The target is 2-iminobutanoate/2-iminopropanoate deaminase from Pseudomonadota.

Target sequence: MHQRIIPDNVAAPAGAYSHGISTHGPGTCLHVAGQIGMTPQGRLLEGFEAQADQAWKNLVAVLQAAGMDASHLVKVTTYLTRAADLPRLNAIRSVYLGSARPASTLVVVAALAHPDWCFEVEATAFRQD

Starting minibinder sequence: SKKVDRLMYNEIKDLASRVEKEGDKEAFAQLQQYAYWYRIVPEMFADSFEPLMAEAGKILADYEAKNQ

Predicted complex (target, then binder):
């Protein structure tokens, strides 16, 4: 099981994440490439909520293909293009995270690789043997 | 959407309860973040959030007073 690292001398996490996640022993490490709000048929969905939800579905699908689930997440990095979307993010991703509290980076960037993309998420996961 | 509004509302309500009842410091940090977002992007919250965010503000202030 992943160990949450939350030192007393760092301000408490302000979200569904941990300051660190440590893992141990032999296992499989999975690096999940950035996922965007694109359906399996290659259609980009419109709007932040639809794109974020689809990107998380895609991330979960990659985990499942590797025999993993959200509990194996170690680090998640989230990219938004509009600060106004920040308040709605946790409601969307919590559906997929459940009780998982991976380490997290969240940034608002000037742009993603395509002007119509408003959300991207990448991750690292680990499953112990 | 109404689904996202409901999830946000329930999350904020839960955070406020955990701060008030348990002094949960992680819930406090998250609730502070929602209070900040409500102040700078209020249009991203449905009008029905107003009483909840007012109560959240009181709970945050009480917590800060106890921990100052």
């Amino acid at each position: 099981m992943h160990q949450r690292i939350i030192p007393d001398n760092v301000a408490a996490p302000a979200g569904a994440y941990s300051h660190g996640i440590s893992t141990h022993g032999p296992g499989t490490c999975l690096h999940v490439a950035g996922q965007i709000g694109m359906t399996p048929q290659g259609r980009l969905l419109e709007g932040f909520e639809a794109q974020a939800d689809q990107a998380w579905k895609n991330l979960v699908a990659v985990l499942q293909a590797a025999g993993m689930d959200a509990s194996h997440l170690v680090k998640v990095t989230t990219y938004l293009t509009r600060a106004a979307d920040l308040p709605r993010l946790n409601a969307i991703r919590s559906v997929y995270l459940g009780s998982a509290r991976p380490a997290s980076t969240l940034v608002v960037v000037a742009a993603l690789a395509h002007p119509d993309w408003c959300f991207e998420v990448e991750a690292t996961a680990f499953r112990q043997d | 959407s109404k689904k996202v509004d409901r999830l946000m509302y329930n999350e904020i309500k839960d955070l406020a309860s955990r701060v008030e009842k348990e002094g949960d410091k992680e819930a406090f940090a998250q609730l502070q973040q929602y209070a900040y977002w409500y102040r700078i992007v209020p249009e991203m919250f449905a009008d029905s959030f107003e009483p909840l965010m007012a109560e959240a503000g009181k709970i945050l202030a009480d917590y800060e007073a106890k921990n100052q």

Every structure and binding effect described here is computed rather than measured.

## S1A

Would S1A be worth keeping in the starting design, our reference for comparison? No, predicted binding declines. The binder's Ser1 hydrogen-bonds through its backbone to target Glu49 and Arg88, and through its side chain to Glu49. Alanine keeps only the backbone bonds, so the missing hydroxyl probably explains the decline.

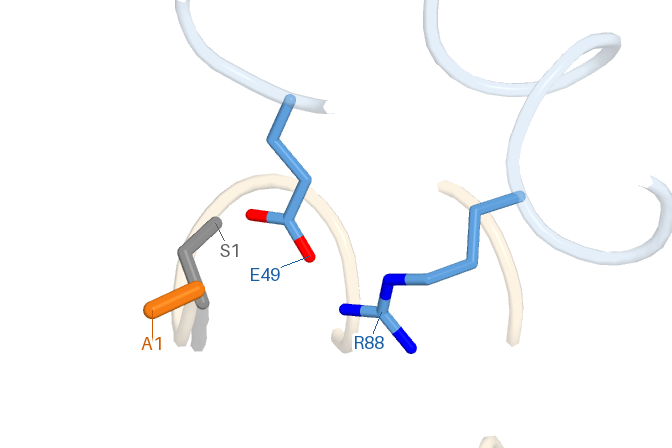
S1A, with the old side chain in gray, the new one in orange, and target Glu49 and Arg88 in blue. Each close-up shows one of several predicted models, with close polar atoms joined by dashes; the text goes by what most predictions agree on, which may be fewer bonds.

## E26W

Would E26W disrupt binding? Yes, it is predicted to weaken it. Glu26, in the binder's second helix, forms a salt bridge with target Arg4 and rests against Pro13. Tryptophan touches target Ile6, Ala12 and Pro13, but the wider nonpolar contact apparently cannot replace the charge pair.

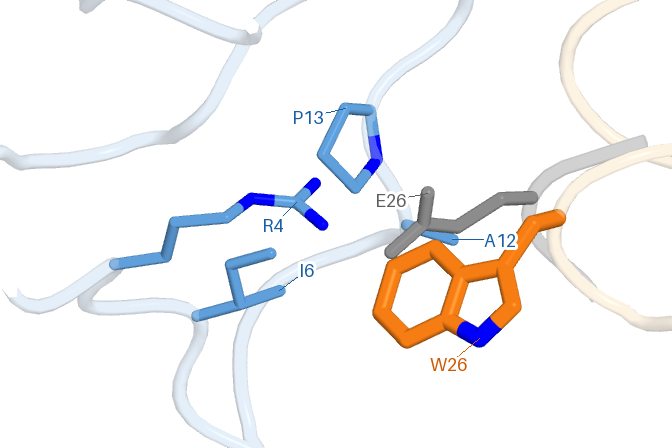
E26W beside target Arg4, Ile6, Ala12 and Pro13.

## D5W

Does predicted binding go up, go down or stay flat with D5W? It goes down. Asp5, in the binder's first helix, makes a salt bridge with target Arg88, whereas tryptophan finds no lasting contact. The backbone hydrogen bond from binder Met44 to Arg88 also disappears, suggesting that the cost lies in releasing this arginine.

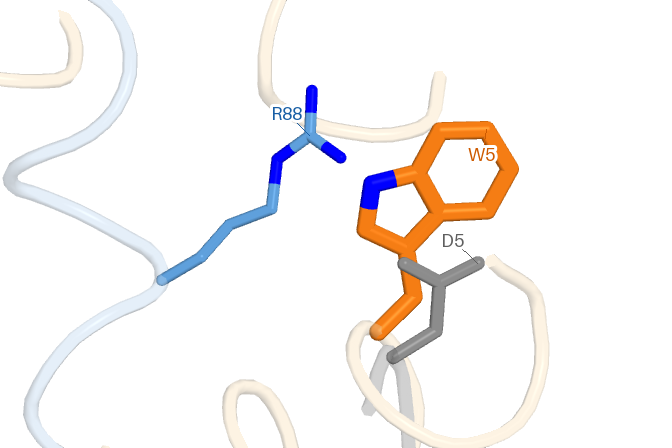
D5W beside target Arg88.

## V4A

With V4A, would the binder be expected to hold on more firmly? No, far less firmly. Val4, in the binder's first helix, lies against target Glu49 and Arg88. With alanine, the binder cannot be placed reliably, perhaps because a methyl group is too small to reach the carbon stems of those charged residues.

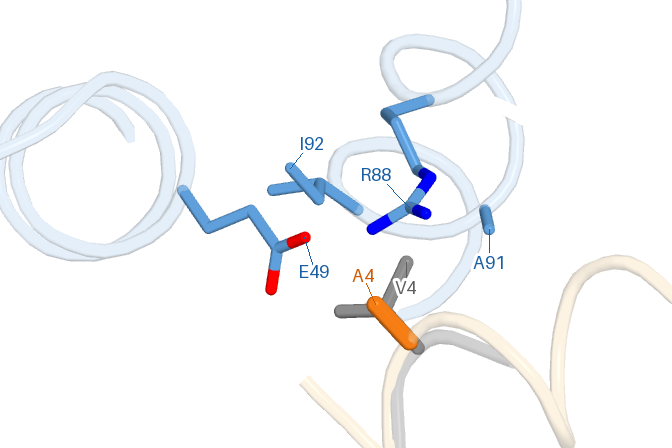
V4A among target Glu49, Arg88, Ala91 and Ile92.

## M44Y

Does the M44Y candidate retain, exceed or fall short of the reference's predicted binding? It falls short. Met44, in a binder loop, contacts target Ala84 and Arg88. Tyrosine keeps the backbone bond to Arg88 but leans on Ala84 and Pro87. Binder Leu7 loses target Ala91, and binder Val41 loses Ala84 and Pro87, so the ring may be displacing other parts of the interface.

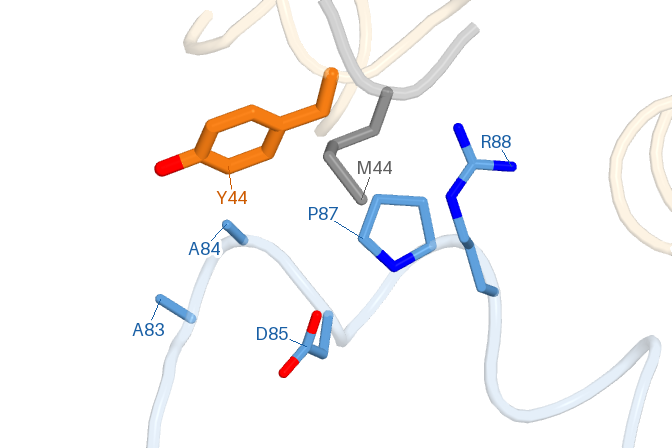
M44Y near target Ala84, Pro87 and Arg88.

## E11W

Is E11W an upgrade or a downgrade for predicted binding? A downgrade. Glu11, in the binder's first helix, only grazes target Asn90 and Ala91. Tryptophan reaches target Ala16 and Ser94, but binder Leu7 comes away from Ala91. Making room for the large ring may cost more than its contacts return.

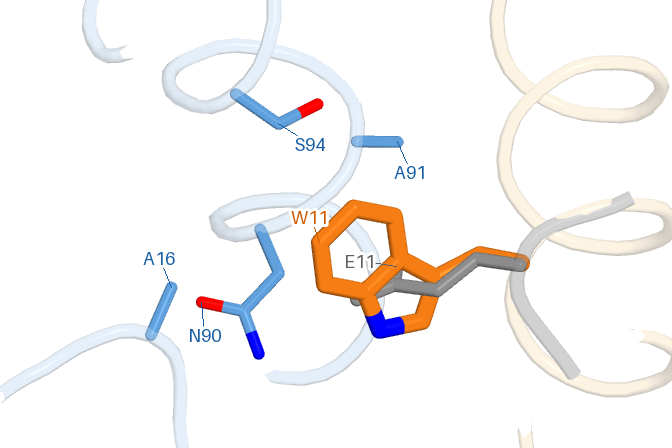
E11W among target Ala16, Asn90, Ala91 and Ser94.

## M8E

If M8E were adopted, would it be worth keeping? No, predicted binding drops sharply. Met8, in the binder's first helix, nestles against target Pro87 and Arg88, and glutamate leaves no dependable bound arrangement. Even beside an arginine, a negative charge seems a poor substitute for flexible, nonpolar packing.

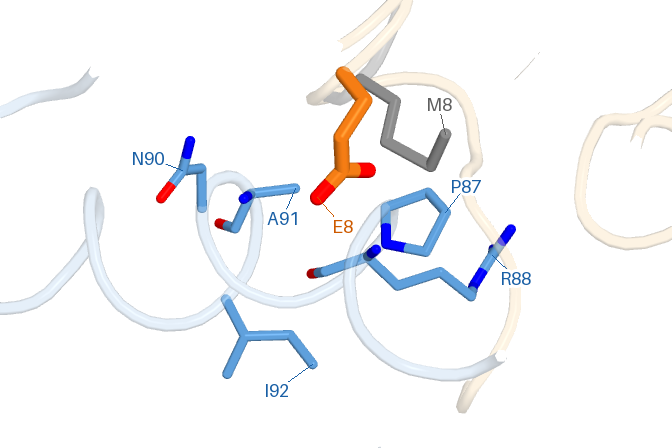
M8E laid onto the reference's pose, near target Pro87, Arg88 and Ala91.

## M44P

Would M44P disrupt binding? No, modelled binding looks about the same. Proline contacts target Pro87 and Arg88, giving up methionine's contact with Ala84 and backbone bond to Arg88. Binder Asp5 also loses its salt bridge, while binder Val41 gains target Ala83. The new packing may offset those losses, and the reference stays unchanged.

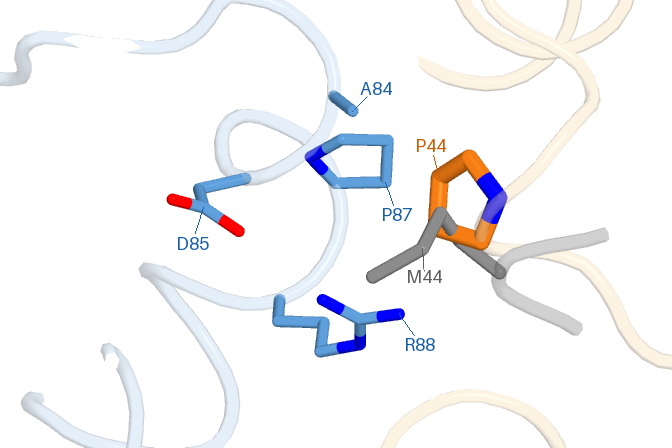
M44P near target Ala84, Pro87 and Arg88.

## V41Y

Up, down or flat: where does V41Y take predicted binding? Up. Val41, in the binder's loop, touches target Ala84 and Pro87. Tyrosine keeps both and extends to Ala83, plausibly because its broad ring covers more of this helical patch of small, nonpolar side chains. This candidate becomes the reference, carrying V41Y forward.

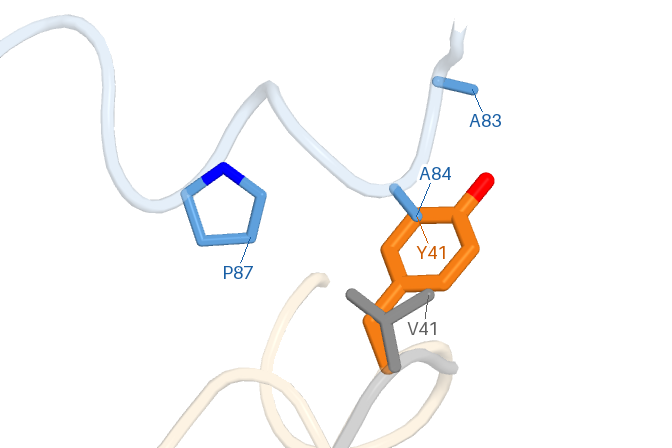
V41Y beside target Ala83, Ala84 and Pro87.

## A29L

Would A29L give the binder a firmer predicted hold? No, a looser one. Ala29, in the binder's second helix, meets target Ala14, and leucine adds Ala12. Binder Val4, Leu7 and Met8 also gain target Ile92, Val95 and Ala91, respectively. However, binder Glu26 loses target Pro13 and binder Gln30 loses Ala14, suggesting that leucine disturbs the helix's fit against this target loop.

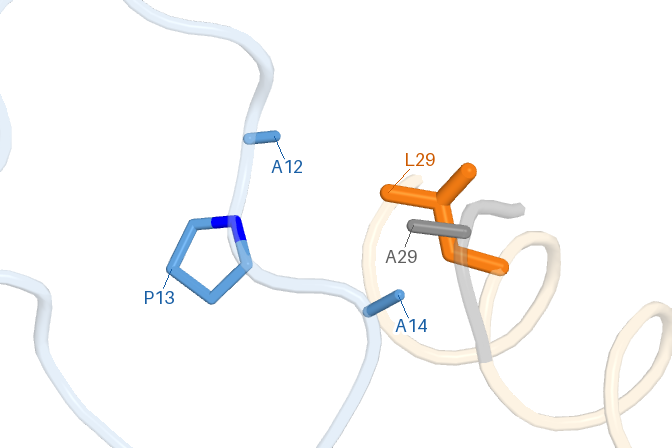
A29L beside target Ala12, Pro13 and Ala14.

## M8R

Does M8R match, beat or trail the reference in predicted binding? It trails by a wide margin. Where binder Met8 sits against target Pro87 and Arg88, arginine yields no trustworthy placement. Repulsion from Arg88 could contribute, but glutamate also fares badly, so losing methionine's fit is the simpler inference.

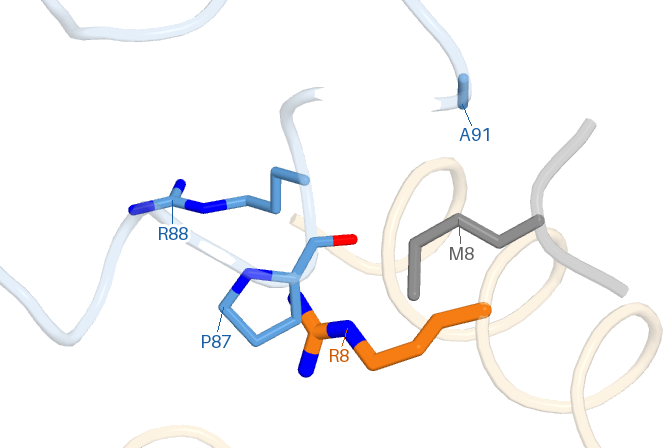
M8R near target Pro87, Arg88 and Ala91.

## A29G

For predicted binding, is A29G a step up or a step down? A step down. Without alanine's methyl group, the residue hardly reaches target Ala14, and binder Glu26 loses target Pro13. The first helix gains the same contacts as with leucine, again without benefit overall. Glycine also tends to destabilize helices, so alanine seems to balance size and helical support.

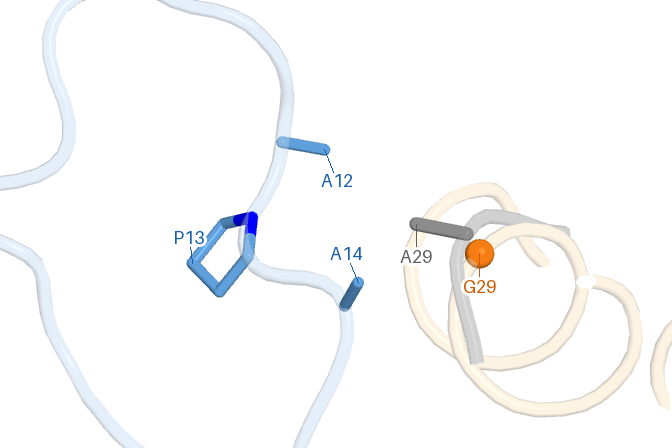
A29G beside target Ala12, Pro13 and Ala14.

## M8Y

Would M8Y be a mutation worth adopting? No, computed binding falls steeply. Methionine's packing against target Pro87 and Arg88 gives way to an uncertain binding position. Tyrosine is uncharged, which suggests that shape matters too: a rigid ring may not fit where a slender chain does.

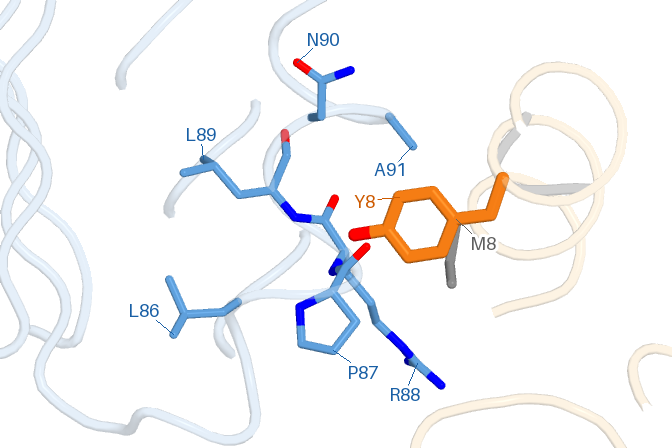
M8Y laid onto the reference's pose, near target Pro87, Arg88 and Ala91.

## K25R

Would K25R interfere with binding? No, predicted binding looks undisturbed. Lys25, in the binder's second helix, only brushes target Ala12 in this reference. Arginine keeps the positive charge and settles against Ala12, but that contact apparently adds little, and lysine stays.

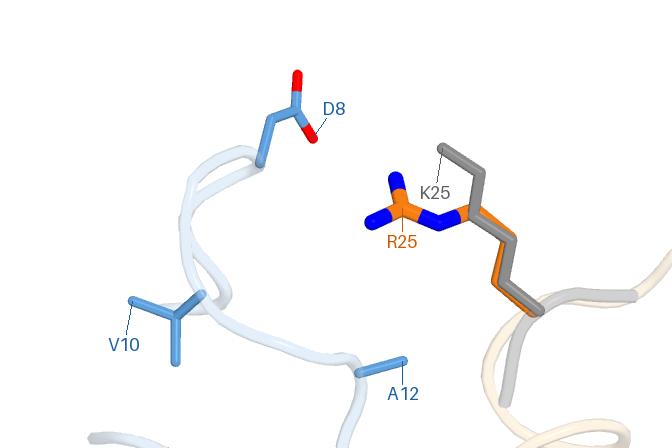
K25R near target Asp8, Val10 and Ala12.

## M44A

Does M44A send predicted binding up, send it down or leave it flat? It sends it up. Alanine keeps the backbone bond to target Arg88 and trades methionine's packing against Ala84 and Arg88 for Pro87. Binder Val4, Met8 and Lys25 gain target Ile92, Ala91 and Ala12, respectively. A small side chain may let the binder seat more closely, consistent with tyrosine hurting and compact but rigid proline breaking even. The reference now carries V41Y and M44A.

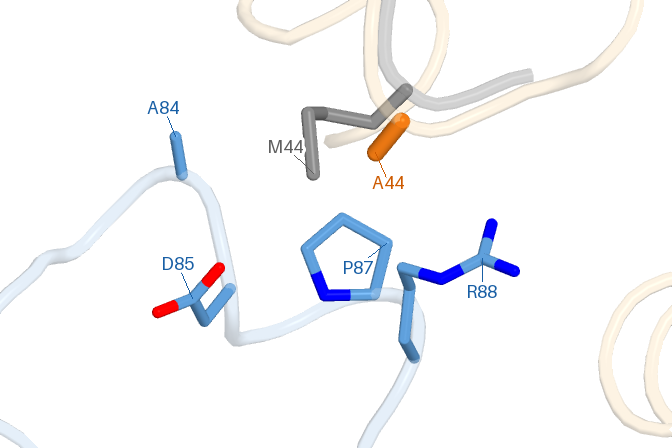
M44A near target Ala84, Pro87 and Arg88.

## K25R revisited

Would K25R tighten the predicted hold of this reference? No, it holds about as firmly as before. Binder Lys25 already contacts target Ala12, and arginine adds a hydrogen bond to the backbone of target Val10. That bond may merely replace one with water, and the mutation is not kept.

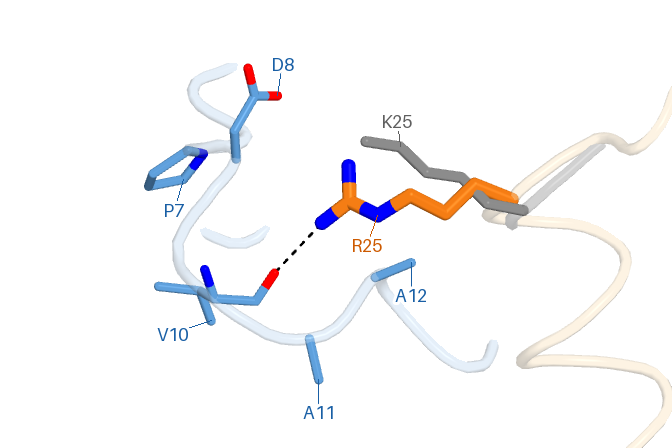
K25R near target Val10, Ala11 and Ala12.

## V4I

Does V4I retain, exceed or fall short of the reference's modelled binding? It retains it. Isoleucine touches target Glu49, Arg88 and Ile92 just as valine does, while binder Lys25 loses target Ala12. Either branched side chain seems to supply the bulk that alanine lacks. Valine stays.

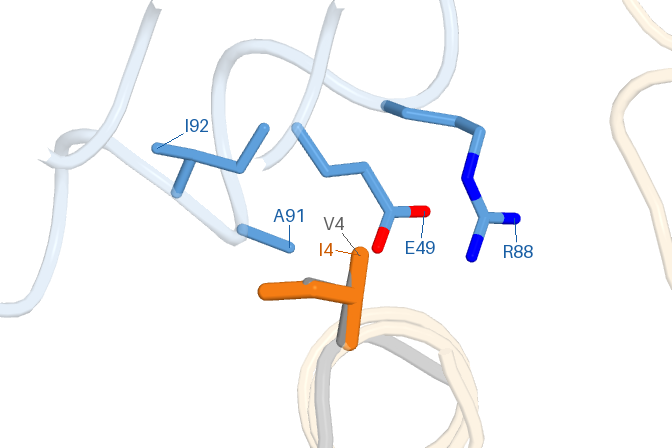
V4I among target Glu49, Arg88, Ala91 and Ile92.

## E11L

Is E11L an upgrade or a downgrade? Neither; predicted binding moves sideways. In this reference, binder Glu11 hydrogen-bonds to target Asn90. Leucine instead rests on target Ala91, while binder Met8 loses Ala91 and binder Lys25 loses target Ala12. The exchange appears roughly even, and glutamate stays.

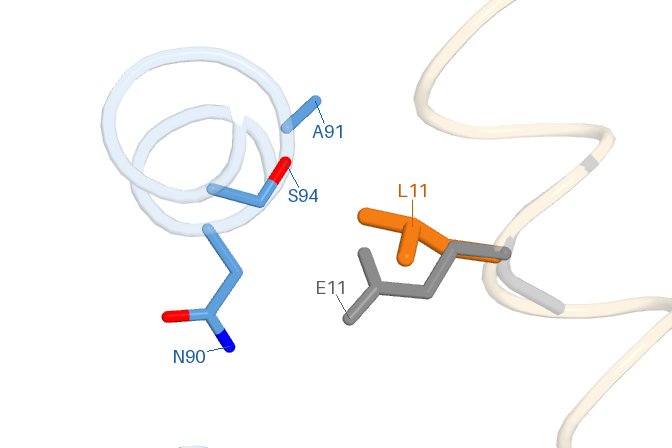
E11L near target Asn90, Ala91 and Ser94.

## What the predictions favor

The best design carries V41Y and M44A, and is predicted to bind far better than the start, with a confidently modelled interface.

Final sequence: SKKVDRLMYNEIKDLASRVEKEGDKEAFAQLQQYAYWYRIYPEAFADSFEPLMAEAGKILADYEAKNQ

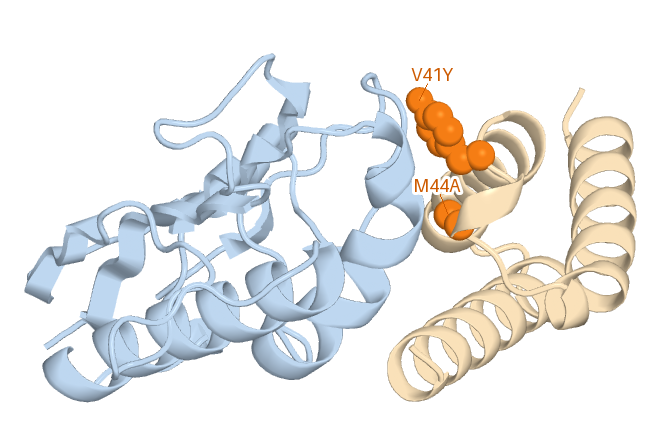
The final complex, with the target in pale blue, the binder in pale orange, and binder Tyr41 and Ala44 side chains as orange spheres.

Around target Pro87 and Arg88, the predictions favor a binder with valine or isoleucine at position 4, flexible methionine at 8, a broad tyrosine at 41, and a small alanine at 44 that keeps its backbone bond. Binder Leu7, Trp37 and Phe45 also contact this helical region, though no mutation tests them. Against the target loop around Ala14, alanine is the favored size at binder position 29.

The predictions also favor keeping the binder's polar partners: Ser1 for target Glu49, Asp5 for target Arg88 and Glu26 for target Arg4. They weigh most heavily against alanine at binder position 4 and charged residues or tyrosine at 8. They also disfavor tryptophan at 5, 11 or 26 and tyrosine at 44, so a new contact is best judged alongside whatever it displaces.